Side-chain changes in an antibody Fv against a cysteine-rich CPXCG protein

The target is a cysteine-rich CPXCG protein from Gammaproteobacteria: MNEERLDTRPIHCPYCNMPFELLVDASQGSHETWEDCPYCCAPIQLRIIVSPYDGELEDVLVGRDDEVL

The starting Fv, with heavy (HC) and light (LC) chains each numbered sequentially: VH: EVQLVQSGAEVKKPGASVKVSCKASGYTFELHSIHWVRQAPGQGLEWIGGIFPLNDLTYYRRKFQGRVTMTADTSTSTVYMELSSLRSEDTAVYYCARPLVGVYHSPGAFDYWGQGTLVTVSS VL: DVQVTQSPSSLSASVGDRVTITCRSSQSIPRRFGRYRLSWYLHKPGKAPQLLIYDASTRASGVPDRFSGSGSGTDFTLTISSLQPEDFATYYCLQGYGTSKTFGQGTKVEIK

The two are predicted to dock like this:
């Protein structure tokens, strides 16, 4: 894992509302992924939005496992 | 040191309810979920559900939905699992367990377990 | 729900043998940063389960290096490189992604 290439983004768990630092790999471009909440263990749906112009992380959409992002 | 200490064995009749406790120590109780796993005689391990004590967020395996209730009491650092409408197939050893806390928030595994509580359901 | 199937259901082996247990998931387990939410446990009668391996390949603290895990996607293995007398037990894999956690059926390892 090359942690020097990863962005971090503070998010809130959509289930328990606890804040944590999410690791994001923007080098893939925009994509969908997931993370288990480090507190409540619930599966968090993630949509990673990367600018096609400069490759920078633009947004992280966060939802429950039954939501469409 | 993290410890999970469970209540003692229970004998119940079909149709009754049982409430098993799990007292946690050695960590910040409300900030970590506690999960329940059982093993019936001659069977494998079966996950039942979990609770996050800070806000009482619960997740139950679908087969137990409607029969299981998990609660937490932060003043005593204790989680309770109540299983209702007991059947003979609910006879099992019930364990509480806490998810692993590690690098990059890897909570998908259980590294601390209670000693187990035998619940026997017999007519 | 994700189903998880272990093989074999049981095996007999001698001290010093290399033992391999497999765990197959009905759906691909999602990968994040090279890690899969798949763990392995040792369980002996009268004792609580003991975590051996998490994230498919990472040994838990205090677990001897004869235990190793590998795999990806749907297929995962636990290997005991040189079986010891204390390793007679039932072994379980756990699919830990999401709220739907699923144990394999177990593999009983008997020492000859």
């Amino acid at each position: 894992m090359n942690e020097e290439r990863l962005d971090t983004r503070p998010i809130h768990c959509p289930y328990c509302n606890m804040p944590f630092e999410l690791l994001v790999d923007a080098s893939q471009g925009s994509h969908e992924t997931w993370e288990d909440c480090p507190y409540c263990c619930a599966p968090i749906q993630l949509r990673i939005i990367v600018s096609p112009y400069d490759g920078e992380l633009e947004d992280v959409l966060v939802g429950r496992d039954d939501e469409v992002l | 040191e993290v410890q999970l200490v469970q209540s003692g064995a229970e004998v119940k009749k079909p149709g009754a309810s049982v409430k098993v406790s799990c007292k946690a120590s050695g960590y910040t109780f409300e900030l970590h979920s506690i999960h329940w796993v059982r093993q019936a005689p001659g069977q494998g391990l079966e996950w039942i559900g979990g609770i996050f004590p800070l806000n009482d967020l619960t997740y139950y395996r679908r087969k137990f939905q409607g029969r299981v209730t998990m609660t937490a009491d932060t003043s005593t650092s204790t989680v309770y699992m109540e299983l209702s409408s007991l059947r003979s197939e609910d006879t099992a050893v019930y364990y509480c367990a806490r998810p692993l806390v590690g690098v990059y928030h890897s909570p998908g595994a259980f590294d601390y377990w209670g000693q187990g509580t035998l619940v026997t359901v017999s007519s | 729900d994700v189903q998880v199937t272990q093989s074999p259901s049981s095996l007999s082996a001698s001290v010093g043998d290399r033992v391999t247990i497999t765990c197959r998931s009905s759906q691909s387990i999602p990968r994040r940063f090279g890690r899969y939410r798949l763990s392995w446990y040792l369980h002996k009668p009268g004792k609580a389960p003991q975590l051996l391996i998490y994230d498919a390949s990472t040994r838990a603290s205090g677990v001897p290096d004869r235990f190793s895990g590998s795999g990806s996607g749907t297929d995962f293995t636990l290997t005991i490189s040189s079986l010891q007398p204390e390793d007679f037990a039932t072994y379980y894999c756990l699919q830990g992604y999401g709220t739907s956690k699923t144990f394999g059926q177990g593999t009983k390892v008997e020492i000859k």

All structures and binding effects here were computed rather than measured, so they may be mistaken.

In the LC T99A variant, predicted recognition of the target was poorer than in the starting design. This CDR-L3 threonine had rested against target A42 and P43. Alanine probably covers less of that surface, though it could not be placed reliably. The start remained the running best.

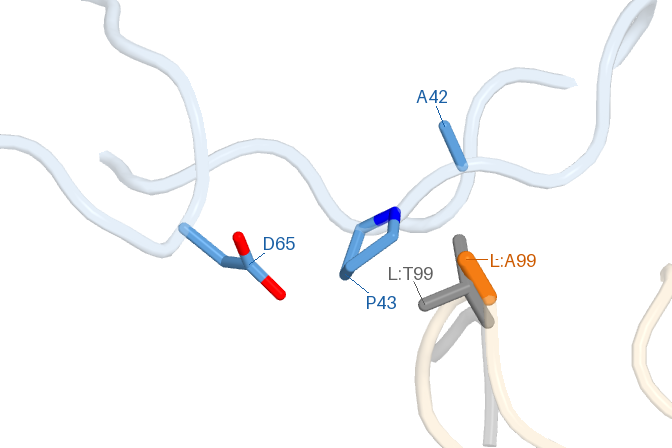
LC T99A near target A42 and P43, with the old side chain gray, the new one orange and target residues blue. Each close-up shows one of several predicted models, with close polar atoms joined by dashes; only those that persist from model to model count as bonds in the text.

Put simply, LC R37K made the binder stick more tightly in the prediction. In CDR-L1, arginine had formed salt bridges with target E35 and D36. Lysine kept the E35 bridge and still touched W34 and D36. Elsewhere, HC N55 gained a hydrogen bond to the target Y15 backbone, so the smaller cation may have let the interface settle differently. This mutation was carried forward.

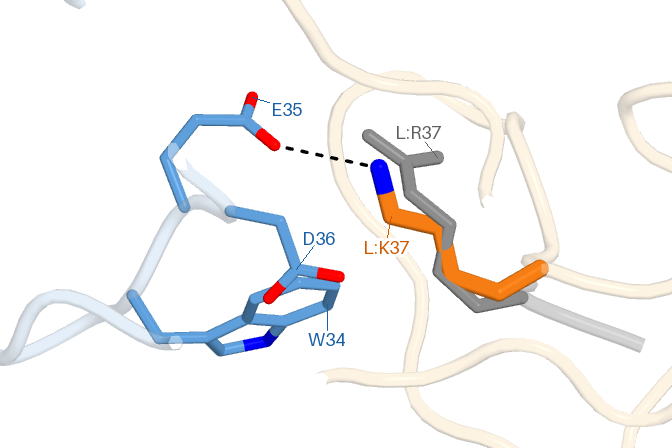
LC R37K beside target W34, E35 and D36.

With HC L57W + HC P99W, the modelled grip was far worse. HC L57 in CDR-H2 had touched target Y15 and C40, and HC P99 in CDR-H3 had touched target C41. Neither tryptophan took a dependable position. Crowding near the cysteines is plausible, but either mutation could be responsible.

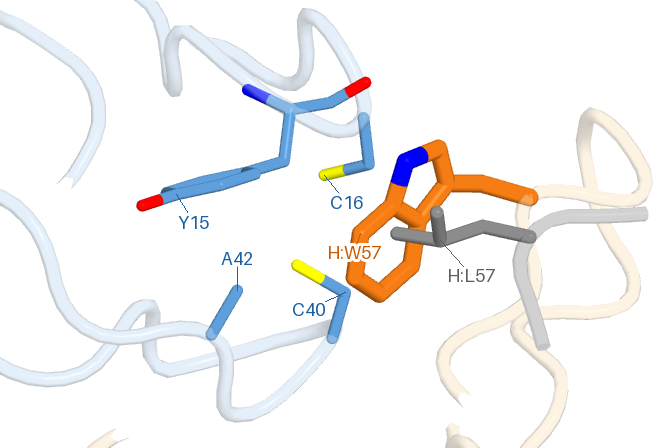
HC L57W near target Y15, C16 and C40.

HC Y104R yielded a binder expected to grip far less firmly than the running best. The CDR-H3 tyrosine had lain across target strand residues T8, E21 and L23, whereas the arginine's placement was uncertain. A nearby glutamate apparently was not enough to make a positive charge a good trade for the ring here.

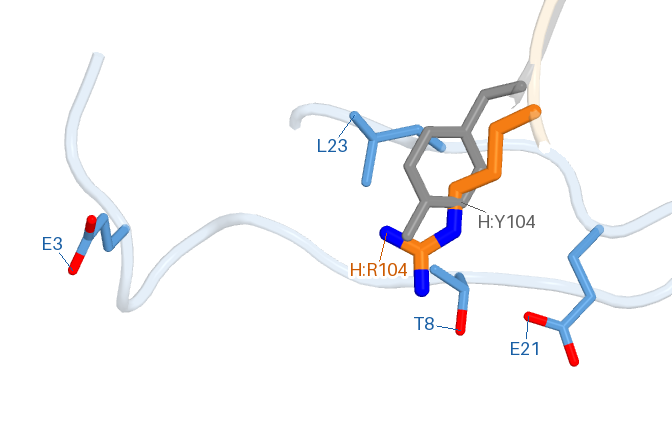
HC Y104R with target T8, E21 and L23.

In the LC R31E + LC Y97R variant, computed recognition improved over the running best. LC position 31 only grazed target W34 before and after, while LC position 97 traded packing against target W34 and P43 for a faint contact with D36. Those contacts do not explain the gain, although arginine may suit the acidic surroundings. Both mutations were kept.

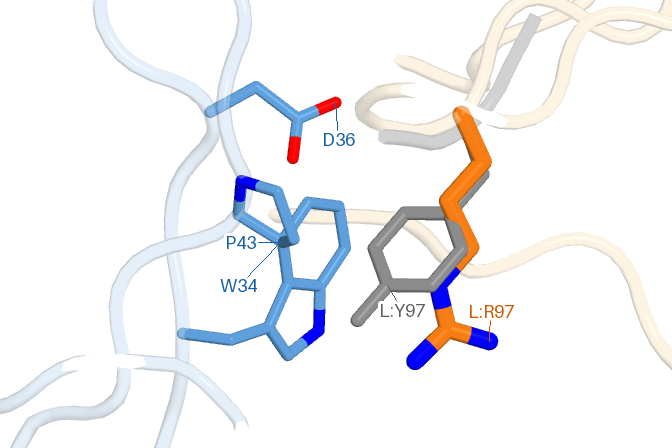
LC Y97R near target W34, D36 and P43.

HC F52G, put simply, was predicted to make the binder stick less tightly. The CDR-H2 phenylalanine had nestled among target C16, M18, Y39 and C40, and glycine made no lasting contact. That sulfur-rich, aromatic patch likely benefits from a large nonpolar partner.

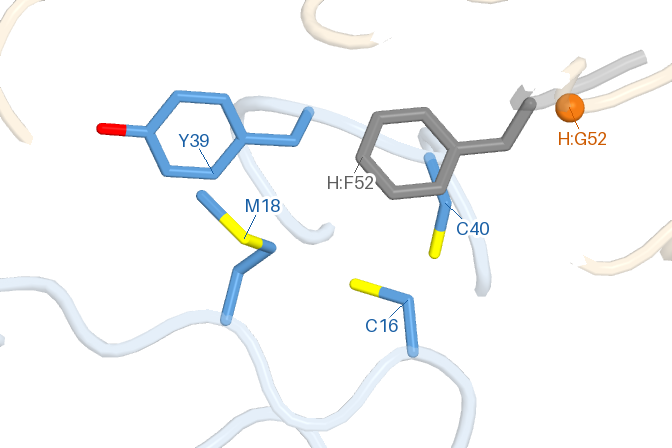
HC F52G with target C16, M18, Y39 and C40.

With LC F33Y, the binder gripped worse in the model. The CDR-L1 phenylalanine had covered target M1, L6, L23, V24 and D25. Tyrosine added hydrogen bonds to target H31 and the D25 backbone but left M1 and L23. Burying a hydroxyl costs its bonds to water, so the new ones may not have repaid the lost packing.

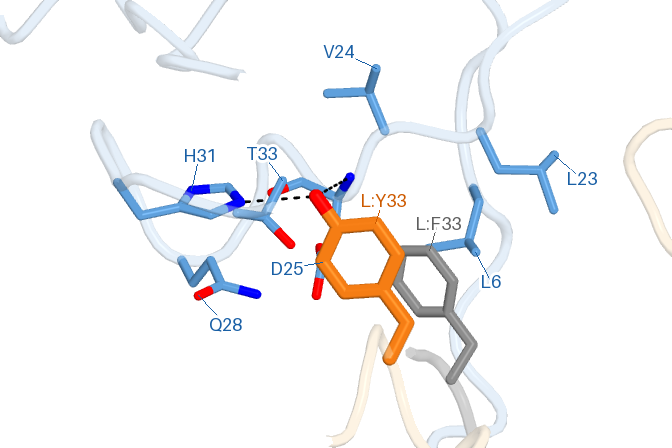
LC F33Y among target L6, L23, D25 and H31.

HC H105Y + LC T99M gave a binder predicted to grip about as firmly as the running best, and the pair was not kept. HC position 105 in CDR-H3 still met target E35, and LC position 99 still met target A42. The larger side chains found no new partners.

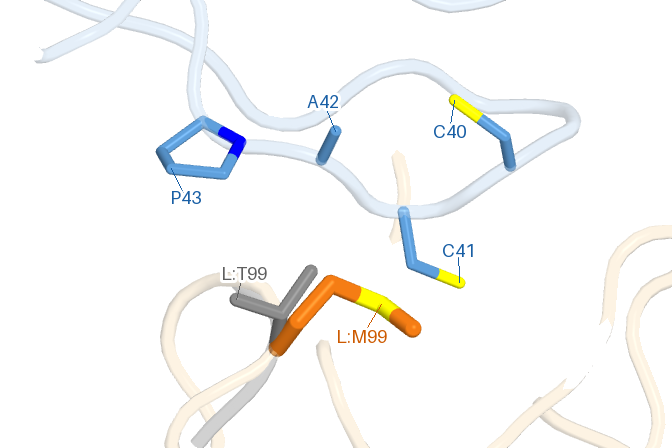
LC T99M beside target C41, A42 and P43.

In the HC Y104R + LC R35W variant, modelled recognition roughly equalled that of the running best. HC R104 lay against target E21 and L23, and LC position 35 in CDR-L1 exchanged a salt bridge with target E3 for packing against L23. Tryptophan may have offset the arginine's earlier penalty, but the background had also changed since then. Neither mutation was retained.

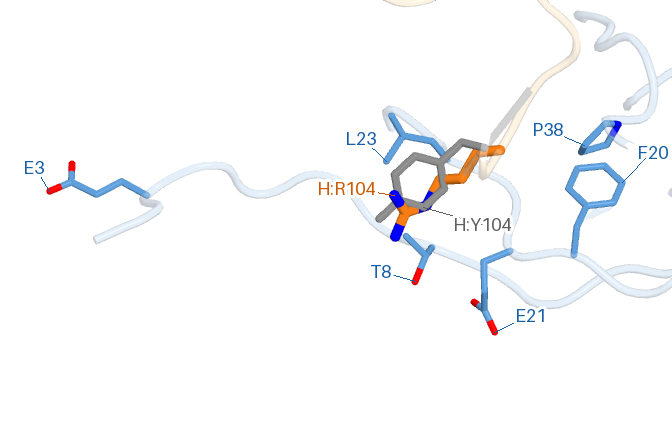
HC Y104R near target E3, E21 and L23.

Simply put, LC E31I + LC G98Y loosened the predicted hold. LC position 31 stayed marginal to target W34. In CDR-L3, the LC G98 backbone had hydrogen-bonded to target D36, whereas tyrosine instead leaned on target C41, A42 and P43. Losing that bond may have mattered, though the pair did not isolate it.

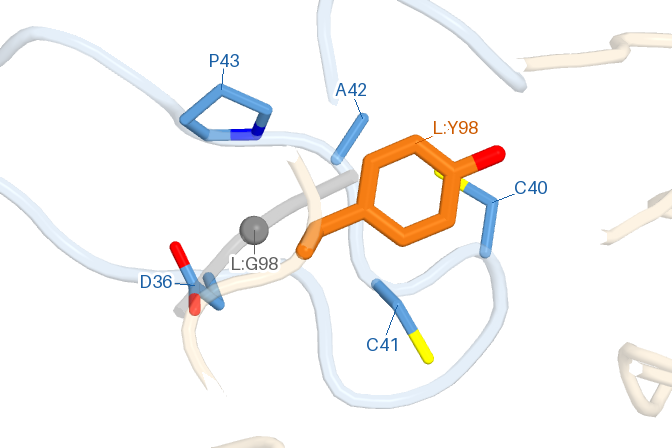
LC G98Y with target D36, C41, A42 and P43.

With LC G98R alone, the computed grip was also worse. Arginine reached target P43, but the backbone bond to target D36 again disappeared. Glycine may allow a loop shape or close approach that side chains hinder.

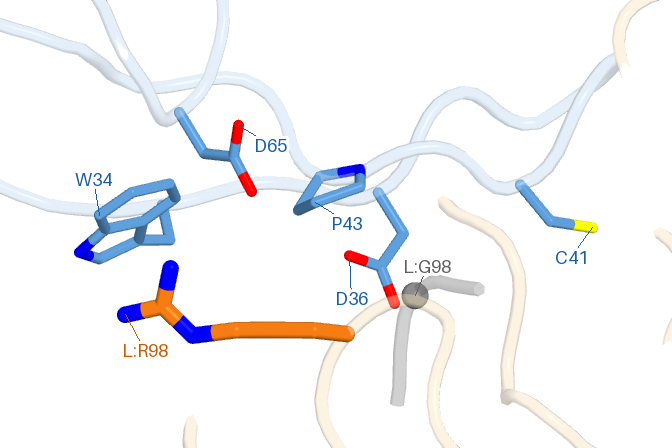
LC G98R near target D36 and P43.

HC L57V produced a binder expected to hold about as firmly as the running best. Valine kept target Y15 and swapped C40 for C16, suggesting that a smaller aliphatic group can also serve here. Leucine stayed.

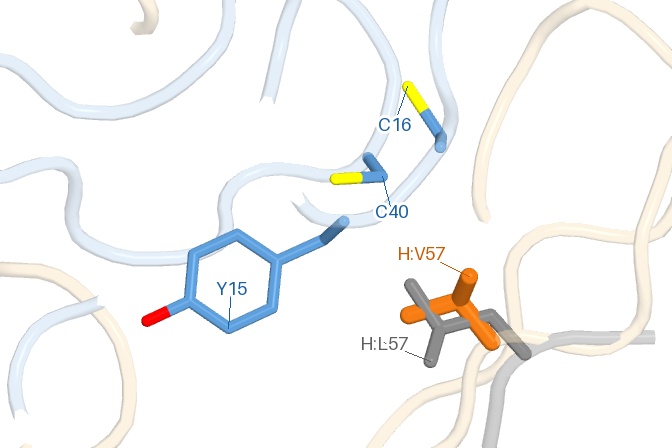
HC L57V beside target Y15, C16 and C40.

In the HC Y104M variant, predicted recognition was about level with the running best. Methionine lost target E3 but preserved contact with T8, E21 and L23, so reach and nonpolar surface seem to count for more than aromaticity. Tyrosine was retained.

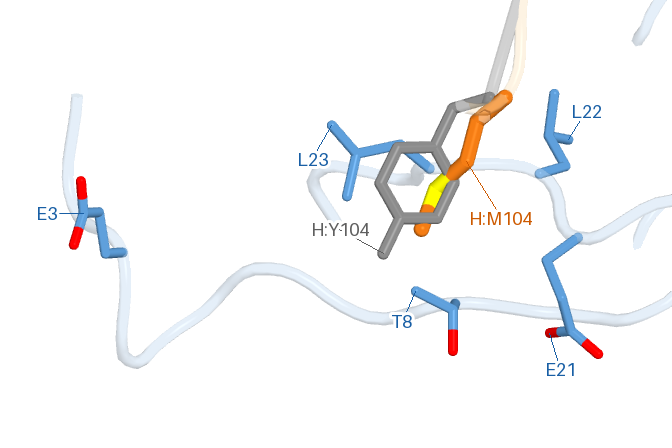
HC Y104M with target T8, E21 and L23.

In plain terms, LC E31Y + LC F33Y made the modelled binder stick less tightly. LC Y31 found no stable partner. LC Y33 again bonded to target H31 and the D25 backbone while losing M1, though it kept L23 this time. The result was consistent with LC F33Y alone.

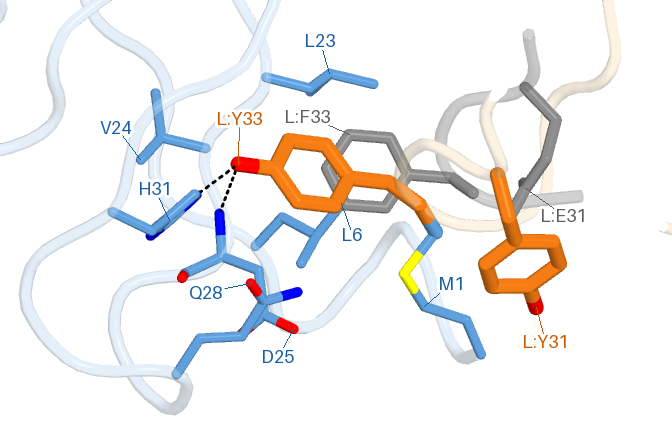
LC E31Y + LC F33Y with target M1, L6, D25 and H31.

With LC F33Y + LC G98K, the predicted grip was far worse. The tyrosine once more lost target M1, while lysine touched target P43 and preserved the backbone bond to D36. Penalties at both positions may have combined, but the contacts do not account for so large a drop.

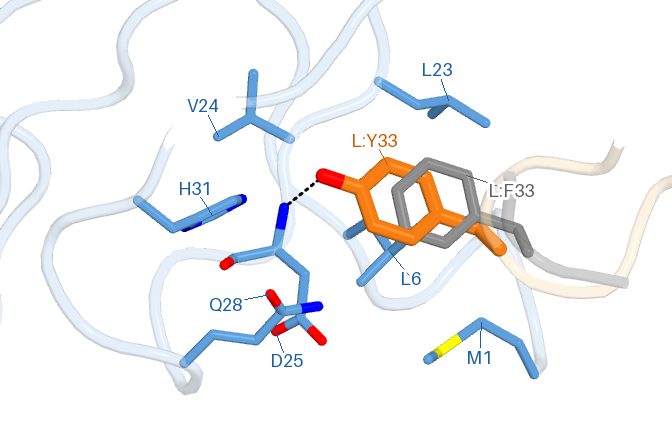
LC F33Y near target M1, L6, L23 and D25.

HC Y104H yielded a binder computed to grip far less firmly than the running best. Histidine merely brushed target L23 and gave up E3, T8 and E21. It was probably too short and polar for a surface that tyrosine and methionine could span.

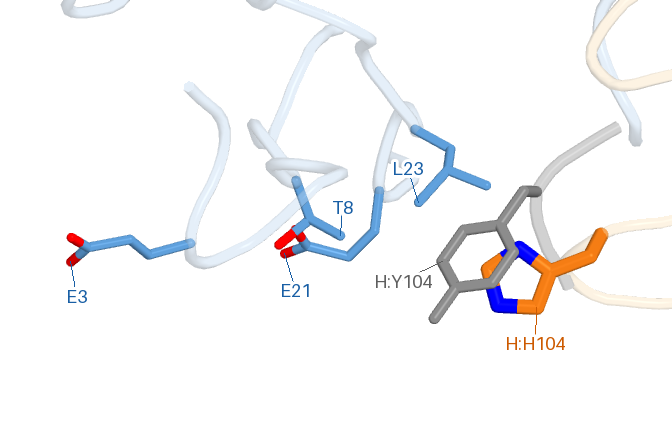
HC Y104H with target E3, T8, E21 and L23.

In the HC P99H + HC H105T variant, predicted recognition improved over the running best. HC H99 maintained contact with target C41, and HC T105 hydrogen-bonded to target E35, which histidine had only rested against. Nearby, HC V101 gained target Y39 and HC S106 gained target P38, although LC K37 lost its salt bridge to target E35. A hydroxyl suits a carboxylate, but neither mutation can be credited alone. Both were kept.

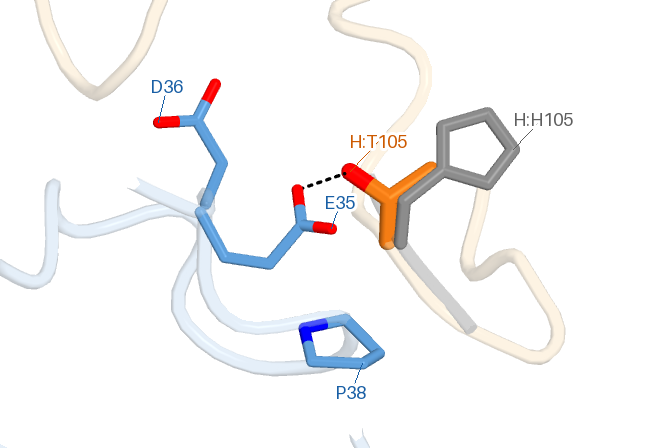
HC H105T beside target E35, D36 and P38.

The best design overall combined LC R31E + LC R37K + LC Y97R + HC P99H + HC H105T and was predicted to bind far better than the start: VH: EVQLVQSGAEVKKPGASVKVSCKASGYTFELHSIHWVRQAPGQGLEWIGGIFPLNDLTYYRRKFQGRVTMTADTSTSTVYMELSSLRSEDTAVYYCARHLVGVYTSPGAFDYWGQGTLVTVSS VL: DVQVTQSPSSLSASVGDRVTITCRSSQSIPERFGRYKLSWYLHKPGKAPQLLIYDASTRASGVPDRFSGSGSGTDFTLTISSLQPEDFATYYCLQGRGTSKTFGQGTKVEIK

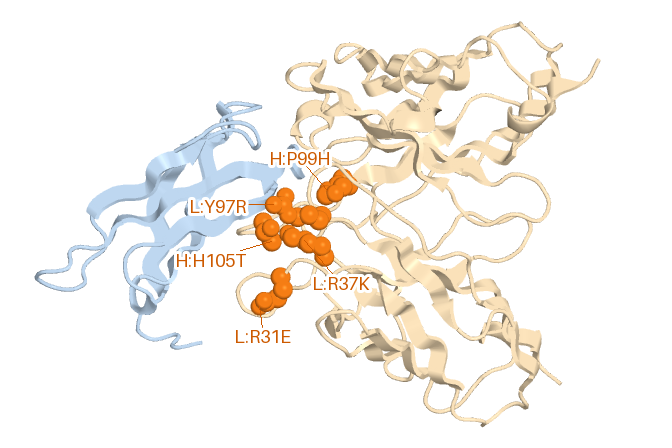
The final complex, with the target pale blue, the binder pale orange and side chains that differ from the start as orange spheres.

For this target, the predictions favor nonpolar cover in three places: phenylalanine at HC 52 against the cysteine loops, phenylalanine at LC 33 over target M1, L6 and L23, and tyrosine or methionine at HC 104 across target T8, E21 and L23. Around target W34, E35 and D36, they favor cations and hydrogen-bond donors. In the final model, LC R32 and HC T105 engaged target E35, while LC K37, LC R97 and the LC G98 backbone engaged target D36. Support for LC R97 and HC T105 came only from pairs, with LC E31 and HC H99 respectively.

The predictions tolerate leucine or valine at HC 57. They disfavor trimming HC 52 to glycine or LC 99 to alanine, adding a hydroxyl at LC 33, putting a large side chain at LC 98, and placing tryptophans at HC 57 and 99 together. At HC 104, they argue against histidine, and against arginine as a lone mutation.